User: The target is a rhodanese-like domain-containing protein from Gammaproteobacteria.

Target sequence: MSVNWISPAQFSELNLSLKNDILCLDIRSEQEHQLSHIPGSCLVTPHNIAHVRAESLLVYCQSGIRTERLSQTLENLQNKQIYLLEGGLDAWKAKGMKTQG

Starting antibody Fv, numbered sequentially along each chain: VH: EVQLQESGPSLVKPSQTLSLTCSVTGDSVTKRMNSWIRKFPGNKLEYMGYISAGGKTGYHPSLKSRISITRDTSKNQHYLQLSSVTTEDTATYYCANGGLEYWGEGTLVTVSA VL: DIVLTQSPATLSVTPGDSVSLSCRASQSVELNLHWYQQKSHESPRLLIKYVSMLDSGIPSRFSGSGSGTDFTLSINSVETEDFGMYFCQQDLSDNPTFGGGTKLEIK

Predicted complex (target, then binder):
Amino acid sequence: MSVNWISPAQFSELNLSLKNDILCLDIRSEQEHQLSHIPGSCLVTPHNIAHVRAESLLVYCQSGIRTERLSQTLENLQNKQIYLLEGGLDAWKAKGMKTQG
Amino acid sequence: EVQLQESGPSLVKPSQTLSLTCSVTGDSVTKRMNSWIRKFPGNKLEYMGYISAGGKTGYHPSLKSRISITRDTSKNQHYLQLSSVTTEDTATYYCANGGLEYWGEGTLVTVSA
Amino acid sequence: DIVLTQSPATLSVTPGDSVSLSCRASQSVELNLHWYQQKSHESPRLLIKYVSMLDSGIPSRFSGSGSGTDFTLSINSVETEDFGMYFCQQDLSDNPTFGGGTKLEIK
Repeated sequence: MSVNWISPAQFSELNLSLKNDILCLDIRSEQEHQLSHIPGSCLVTPHNIAHVRAESLLVYCQSGIRTERLSQTLENLQNKQIYLLEGGLDAWKAKGMKTQG
Repeated sequence: EVQLQESGPSLVKPSQTLSLTCSVTGDSVTKRMNSWIRKFPGNKLEYMGYISAGGKTGYHPSLKSRISITRDTSKNQHYLQLSSVTTEDTATYYCANGGLEYWGEGTLVTVSA
Repeated sequence: DIVLTQSPATLSVTPGDSVSLSCRASQSVELNLHWYQQKSHESPRLLIKYVSMLDSGIPSRFSGSGSGTDFTLSINSVETEDFGMYFCQQDLSDNPTFGGGTKLEIK
């Protein structure tokens, strides 16, 4: 299984080629997504996350807690590299990283 | 194969601190979130709080001034402390793992003078 | 706090009947709604996560549906081992909450 936590700082330090291959997935509510989200991220549900075509994923929620509750379900996915955003969108914003609303 | 077992006193006096241990086997306490839930007489369930895999804690707002959740990674245990208990804290206490997929057997704690 | 209201409080049925248990949320929880079973002298057991995803080892006679504020747990052809308490739970918010429960009992 390839499910690992990554901080916003660690994510920003990734090779640009790797970063461009990572699809960001927002597991928050539709309302939360519309207020603020990581640019280019897709709003997903636990039911459809397995059908996402990208092989490398960054999964996030507001603080990381909802993502952690989902982590066992994510561990069952095959043939994917899954990163969980440590501290969620809150930590992303605290590091001054770009958001879209 | 994840198993959780609560332990601690079954009787605590008002104003004292309730201390419970959750012993975990089949998984590391650092791999998943560990939570405490209690069930009151009358079948009301209350989520009390958690300690995340990374060691961050979060608590029910009504308990925040009295609750502490900690862990010992070498013993593979996590702990609940609830201070200044009253008879209203009488409940069955459960520890749980992950997204509440695995629960301990529960331990009844009675708060009585 | 998101209040989850379960109905009915008690449901009396004969084995073989099909039943539906309701959980209504005071505000939208989207798909962050889960179902647990608790039999006498046992701990809660996860049945269904995220509205409709059966947990490992749960019989296919259990199913879940709904979204937002209105959710249903269905049991197709109740078996004797199904009697007990059923709770819904939301974890969309930082303060997860449980419903008051439905008792499924033999008629």

Reply: The structures are computed, not measured, and so is each verdict on whether a mutation strengthens, weakens or maintains binding.

User: What does VH G99Q do in the first round?

Reply: It is expected to leave affinity about the same. In CDR-H3, the glycine only grazes target R69, whereas glutamine rests against it and forms a backbone hydrogen bond with target Q72. VH E101 also gains a hydrogen bond to Q72. These additions bring no clear benefit, so the starting design remains the parent sequence.

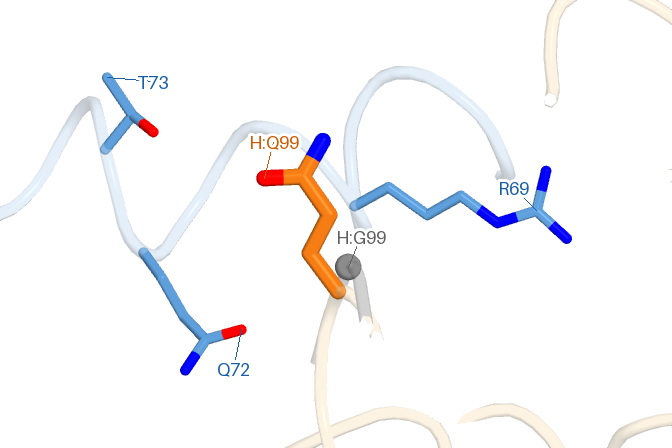
VH G99Q beside target R69, Q72 and T73, with the old side chain gray, the new one orange and target residues blue. The close-ups each come from a single predicted structure, whose polar contacts are dashed; a bond that most other predictions lack is treated as absent in the text.

User: What about VH Y50F with VL E30R and VL S52V?

Reply: Together they are predicted to destabilize the complex severely. In the parent sequence, VH Y50 lies against target I65, and VL S52 hydrogen-bonds to target H47. VL E30 touches target S29 and bonds to the backbone of the target's own E30, despite their like charges.

The mutant cannot be placed reliably on the target, so its contacts are unknown. Valine lacks the hydroxyl that serine offers H47, but any of the three mutations could be responsible. None is kept.

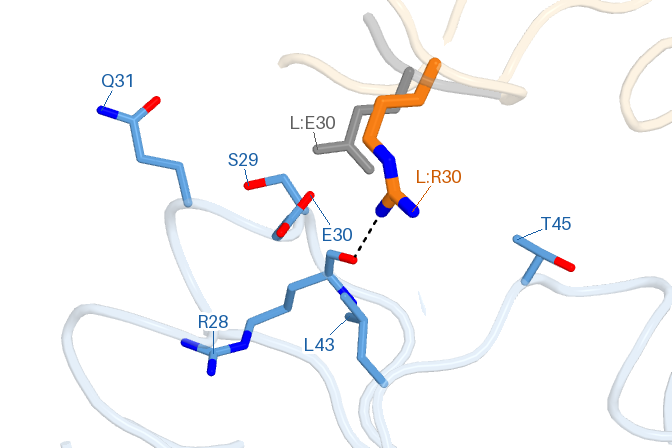
VL E30R near target S29, E30, Q31 and T45.

User: How does VH A53S fare?

Reply: This mutation is expected to enhance affinity. The CDR-H2 alanine holds target E68 only through a backbone hydrogen bond. Serine preserves that bond and adds hydrogen bonds to E68 and to W5, on a target strand. A hydroxyl probably suits this spot because it reaches both polar partners with little extra bulk. VH A53S enters the parent sequence.

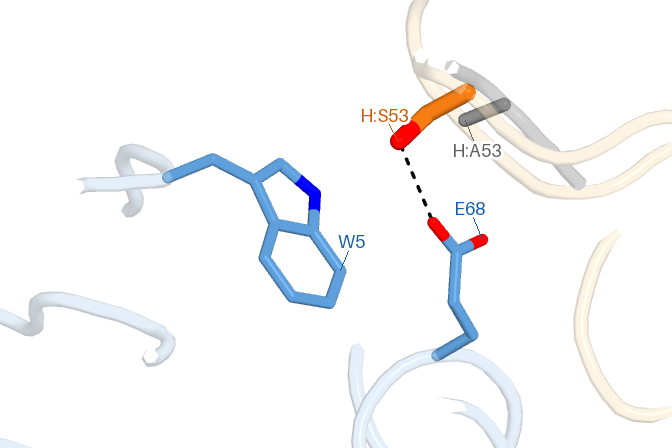
VH A53S with target W5 and E68.

User: And VH M33E?

Reply: It is predicted to destabilize the complex. The CDR-H1 methionine lies along I65, E68 and R69 of a target helix. Glutamate keeps the backbone hydrogen bond to E68 and forms a salt bridge with R69, but no longer packs against E68.

Elsewhere, VL E30, L92 and D94 gain hydrogen bonds, while VL D91 loses its backbone bond to R69, and VH E101 and Y102 lose contact with target Q72. In this setting the losses seem to outweigh the gains, and methionine stays.

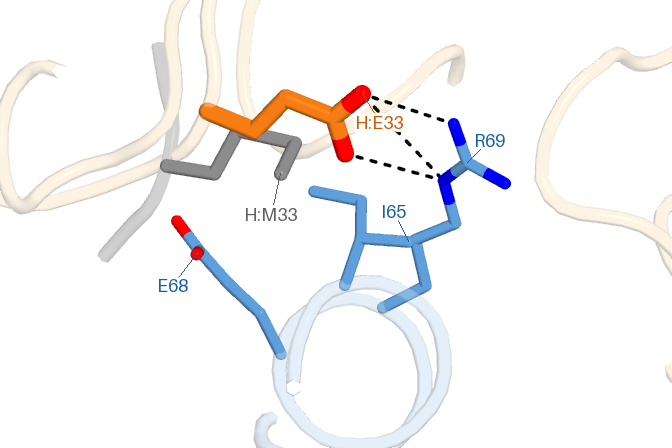
VH M33E with target I65, E68 and R69.

User: What comes of combining VH G99T, VH Y102N and VL S52Y?

Reply: A large reduction in affinity is expected. VH T99 sits more closely against target R69 than glycine does, and VH E101 gains a hydrogen bond to target Q72. However, VH N102 gives up the tyrosine's contact with Q72, and VL Y52 leans on target H47 without the serine's hydrogen bond. Losing that CDR-L2 bond is a plausible cost, though the mutations cannot be separated here. All three are dropped.

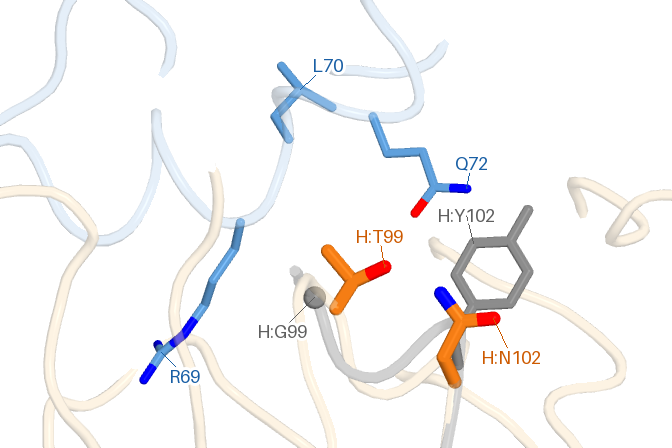
VH G99T and Y102N near target R69, L70 and Q72.

User: What happens with VH K31R?

Reply: The predicted stability of the complex hardly moves. Lysine at this CDR-H1 position forms a salt bridge with target E75, and so does arginine. Either positive side chain appears to serve, and the parent sequence keeps lysine.

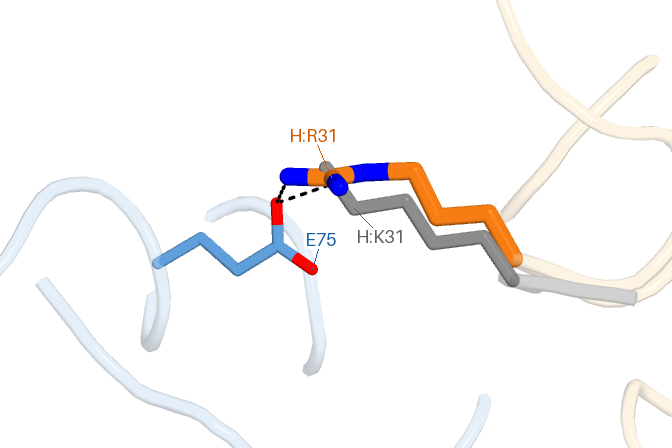
VH K31R and target E75.

User: What is the effect of VH S52L?

Reply: It is predicted to stabilize the complex. The CDR-H2 serine scarcely reaches target E68, while leucine nestles against both E68 and I65. VH M33 loses its own contact with I65. The larger nonpolar side chain probably covers this part of the helix better, since even a glutamate has a hydrocarbon stretch to pack against. VH S52L is carried forward.

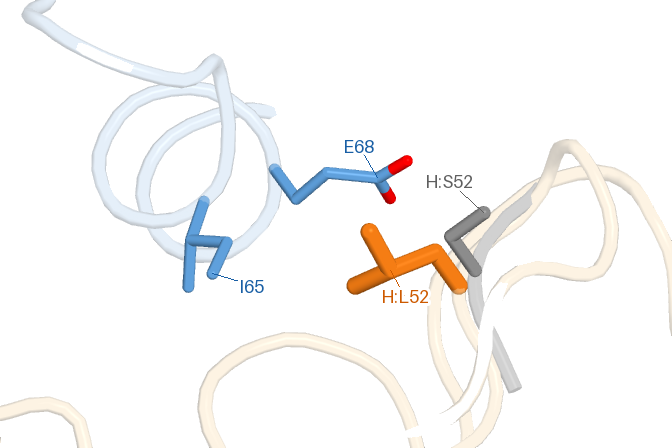
VH S52L with target I65 and E68.

User: How about VH G54L, G99A and E101V together?

Reply: The combination is expected to enhance affinity. In CDR-H2, glycine 54 only brushes target E68, whereas leucine reaches target W5 and E86. In CDR-H3, alanine 99 adds a methyl group against target R69, and valine 101 maintains the glutamate's contact with target Q72 without its charge.

Meanwhile, the VH K31 salt bridge to target E75 disappears, as does the packing of VH M33 against R69 and VH L52 against I65. Added nonpolar contact may more than compensate, but no single mutation can be credited. All three join the parent sequence.

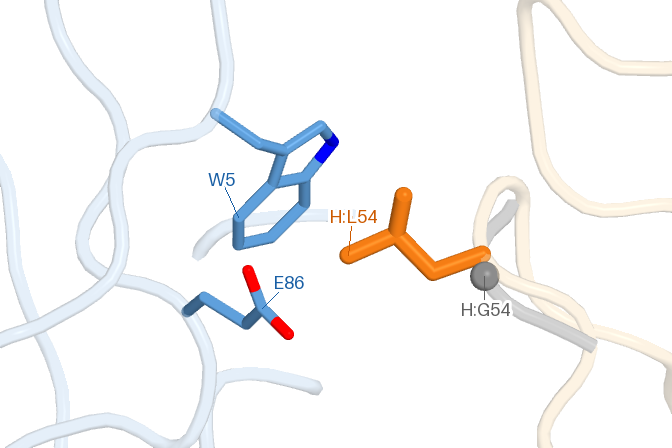
VH G54L with target W5 and E86.

User: Where does VH Y102K lead?

Reply: Affinity is expected to stay essentially level. In the current parent sequence, this CDR-H3 tyrosine only skims target Q72, and lysine makes no lasting contact with the target. There seems to be little to lose here, and the mutation is not adopted.

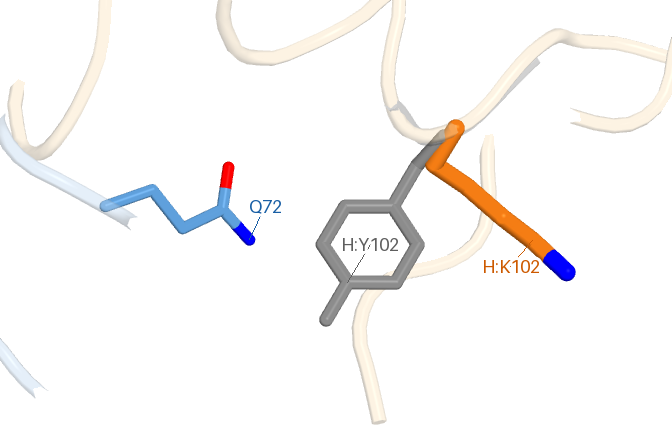
VH Y102K near target Q72.

User: What about VH Y102F with VL D91V and VL S93P?

Reply: This set is predicted to destabilize the complex. VH F102 is as marginal to target Q72 as the tyrosine. In CDR-L3, valine 91 retains the backbone hydrogen bond to target R69 but loses the aspartate's packing against it. Proline 93 meets target R66 and makes a backbone bond to R69, which serine hardly touches.

Removing a negative charge beside arginine, or constraining the loop with proline, could explain the decline, though neither is tested alone. The parent sequence is unchanged.

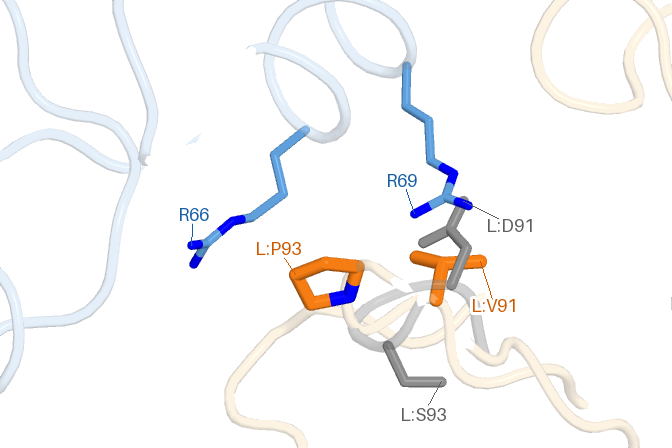
VL D91V and S93P with target R66 and R69.

User: What does VH M33E do in the current parent sequence?

Reply: This time it is predicted to neither stabilize nor destabilize the complex appreciably. Methionine now contacts only target E68. Glutamate keeps that packing and the backbone hydrogen bond, and adds packing and a salt bridge with target R69. VL Y50 gains a hydrogen bond to the R69 backbone, but VL D91 again loses its bond to that residue.

The mutation may cost less than before because methionine has fewer contacts to surrender and those with target Q72 survive. It is not kept.

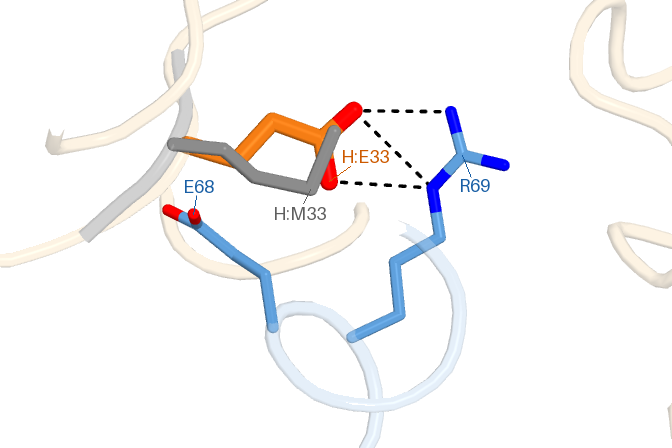
VH M33E with target E68 and R69.

User: And VL S52N?

Reply: No real shift in affinity is expected. Asparagine, like serine, hydrogen-bonds to H47 in a target loop. This fits the idea that the position favors a small polar side chain, although the earlier valine and tyrosine came with other mutations. Serine remains.

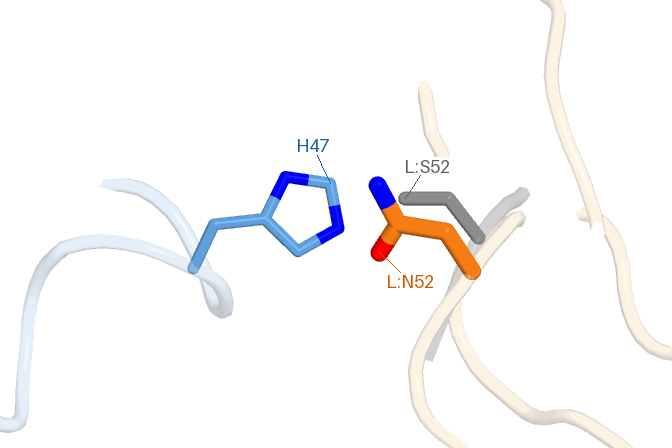
VL S52N and target H47.

User: How does VL P96F turn out?

Reply: It is predicted to destabilize the complex sharply. The CDR-L3 proline makes only glancing contact with target R69, while phenylalanine presses against it. VL D91 and D94 both gain salt bridges to R69, and D94 also meets target I65.

These contacts look favorable and do not explain the outcome. Proline may shape the loop, or the bulky ring may fit poorly where VH and VL meet. The parent sequence retains proline.

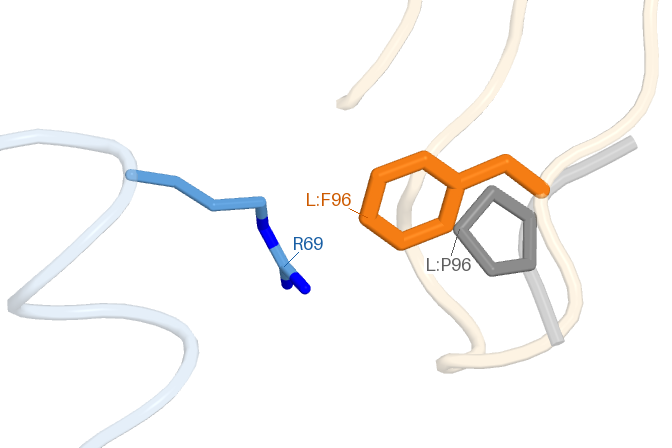
VL P96F and target R69.

User: What about VH K31R, now that CDR-H2 and CDR-H3 have changed further?

Reply: Expected affinity is much the same. Lysine now only just reaches target E75, and arginine restores the salt bridge. That brings no clear gain, perhaps because water competes for an exposed charge pair. Lysine stays.

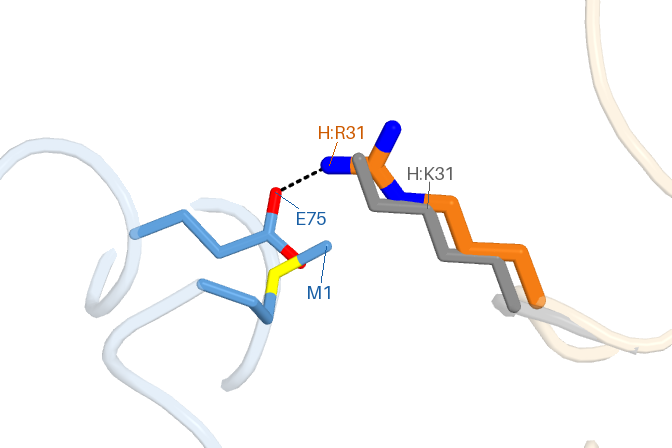
VH K31R with target M1 and E75.

User: What if VH K31R and M33E are combined with VL V51A?

Reply: The complex is predicted to be about as stable as before. VH R31 forms a salt bridge with target E75. VH E33 forms one with target R69 and shifts its packing there from E68, while VL position 51 stays off the target.

VH L52 and VL D94 gain contact with target I65, and VL E30 with target S29, but VL D91 loses its backbone bond to R69. The changes appear to balance out, and none is carried forward.

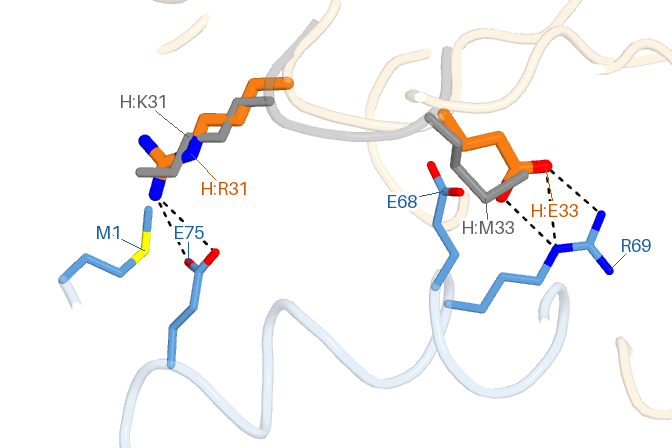
VH M33E and K31R with target E68, R69 and E75.

User: And VL V51A alone?

Reply: By itself, it is expected to make little difference to affinity. Neither valine nor alanine at this CDR-L2 position engages the target consistently, so trimming the side chain probably leaves the interface undisturbed. Valine is retained.

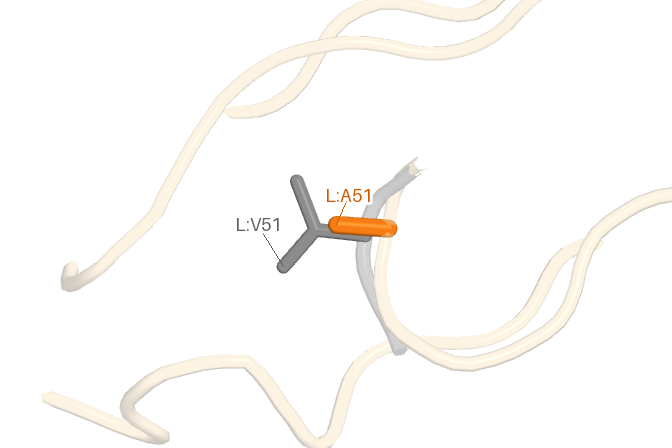
VL V51A, with no target residue near enough to show.

User: What does VL L31W do?

Reply: The prediction is for nearly unchanged stability. The CDR-L1 leucine rests against T45 in a target loop, and tryptophan extends that contact to P46. The site seems to tolerate a large ring without rewarding it, so leucine stays.

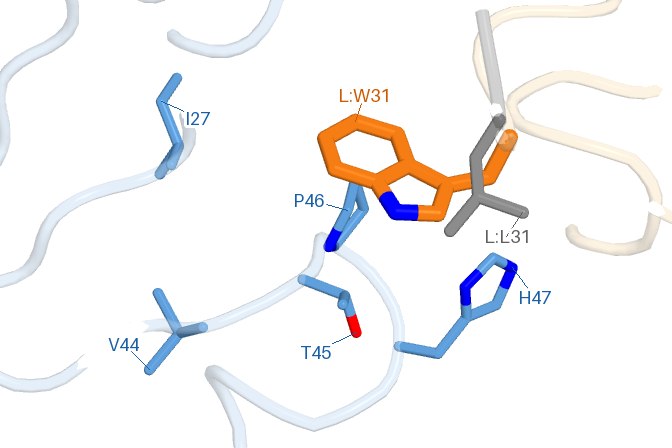
VL L31W near target T45, P46 and H47.

User: How do VH K31R, M33E and Y102K behave together?

Reply: They are expected to preserve affinity at roughly the parent level. R31 and E33 again form salt bridges with target E75 and R69, respectively, while K102 loses the tyrosine's faint contact with target Q72. VL E30 picks up target S29, and VL D94 picks up target I65.

Against that, VL K49 loses its hydrogen bond to target T73, and VL D91 its backbone bond to R69. The contacts seem to be exchanged with no net benefit, and the parent sequence stands.

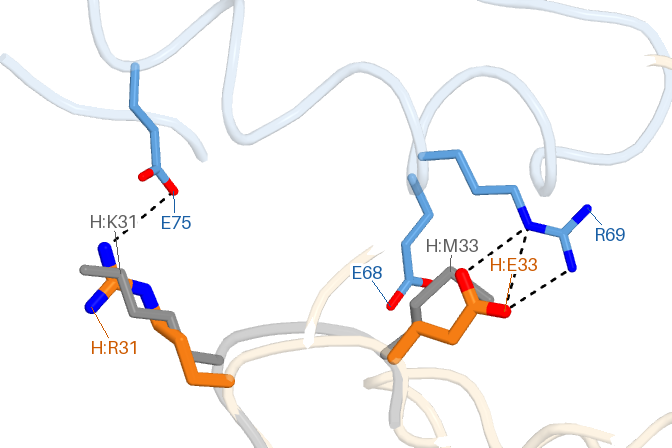
VH M33E and K31R beside target E68, R69 and E75.

User: Which design is best overall?

Reply: It is the one carrying VH S52L, A53S, G54L, G99A and E101V, with VL unchanged. It is predicted to form a far more stable complex than the starting design, and its interface is modelled with confidence.

Final sequence: VH: EVQLQESGPSLVKPSQTLSLTCSVTGDSVTKRMNSWIRKFPGNKLEYMGYILSLGKTGYHPSLKSRISITRDTSKNQHYLQLSSVTTEDTATYYCANGALVYWGEGTLVTVSA VL: DIVLTQSPATLSVTPGDSVSLSCRASQSVELNLHWYQQKSHESPRLLIKYVSMLDSGIPSRFSGSGSGTDFTLSINSVETEDFGMYFCQQDLSDNPTFGGGTKLEIK

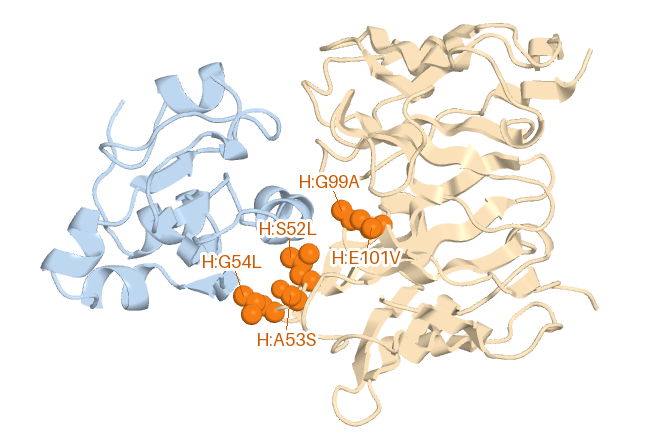
The whole final complex, with the target pale blue, the binder pale orange and side chains that differ from the start as orange spheres.

User: What does this target want from a binder?

Reply: The predictions favor a close fit along the target helix bearing E68, R69, Q72 and E75, extending to W5. The clearest gains come from CDR-H2: leucine at VH 52 covers E68, and serine at VH 53 hydrogen-bonds to E68 and W5. Nonpolar side chains are favored as a group at VH 54, 99 and 101, with leucine against W5 and E86, alanine against R69 and valine against Q72. VH M33 holds E68, and VH R32 pairs with E75.

On the VL side, the modelled interface uses Y50 and M53 against target P46 and H47, L31 against T45, and a small hydrogen-bonding residue at position 52 for H47. Framework K49 bonds to target T73, and VL D91 engages R69.

The predictions argue against replacing VL P96 with phenylalanine and, less certainly, against losing the polar groups at VL 52 and 91. Extra salt bridges from VH 31 or 33 bring no predicted gain, and glutamate at VH 33 consistently costs the bond between VL D91 and target R69.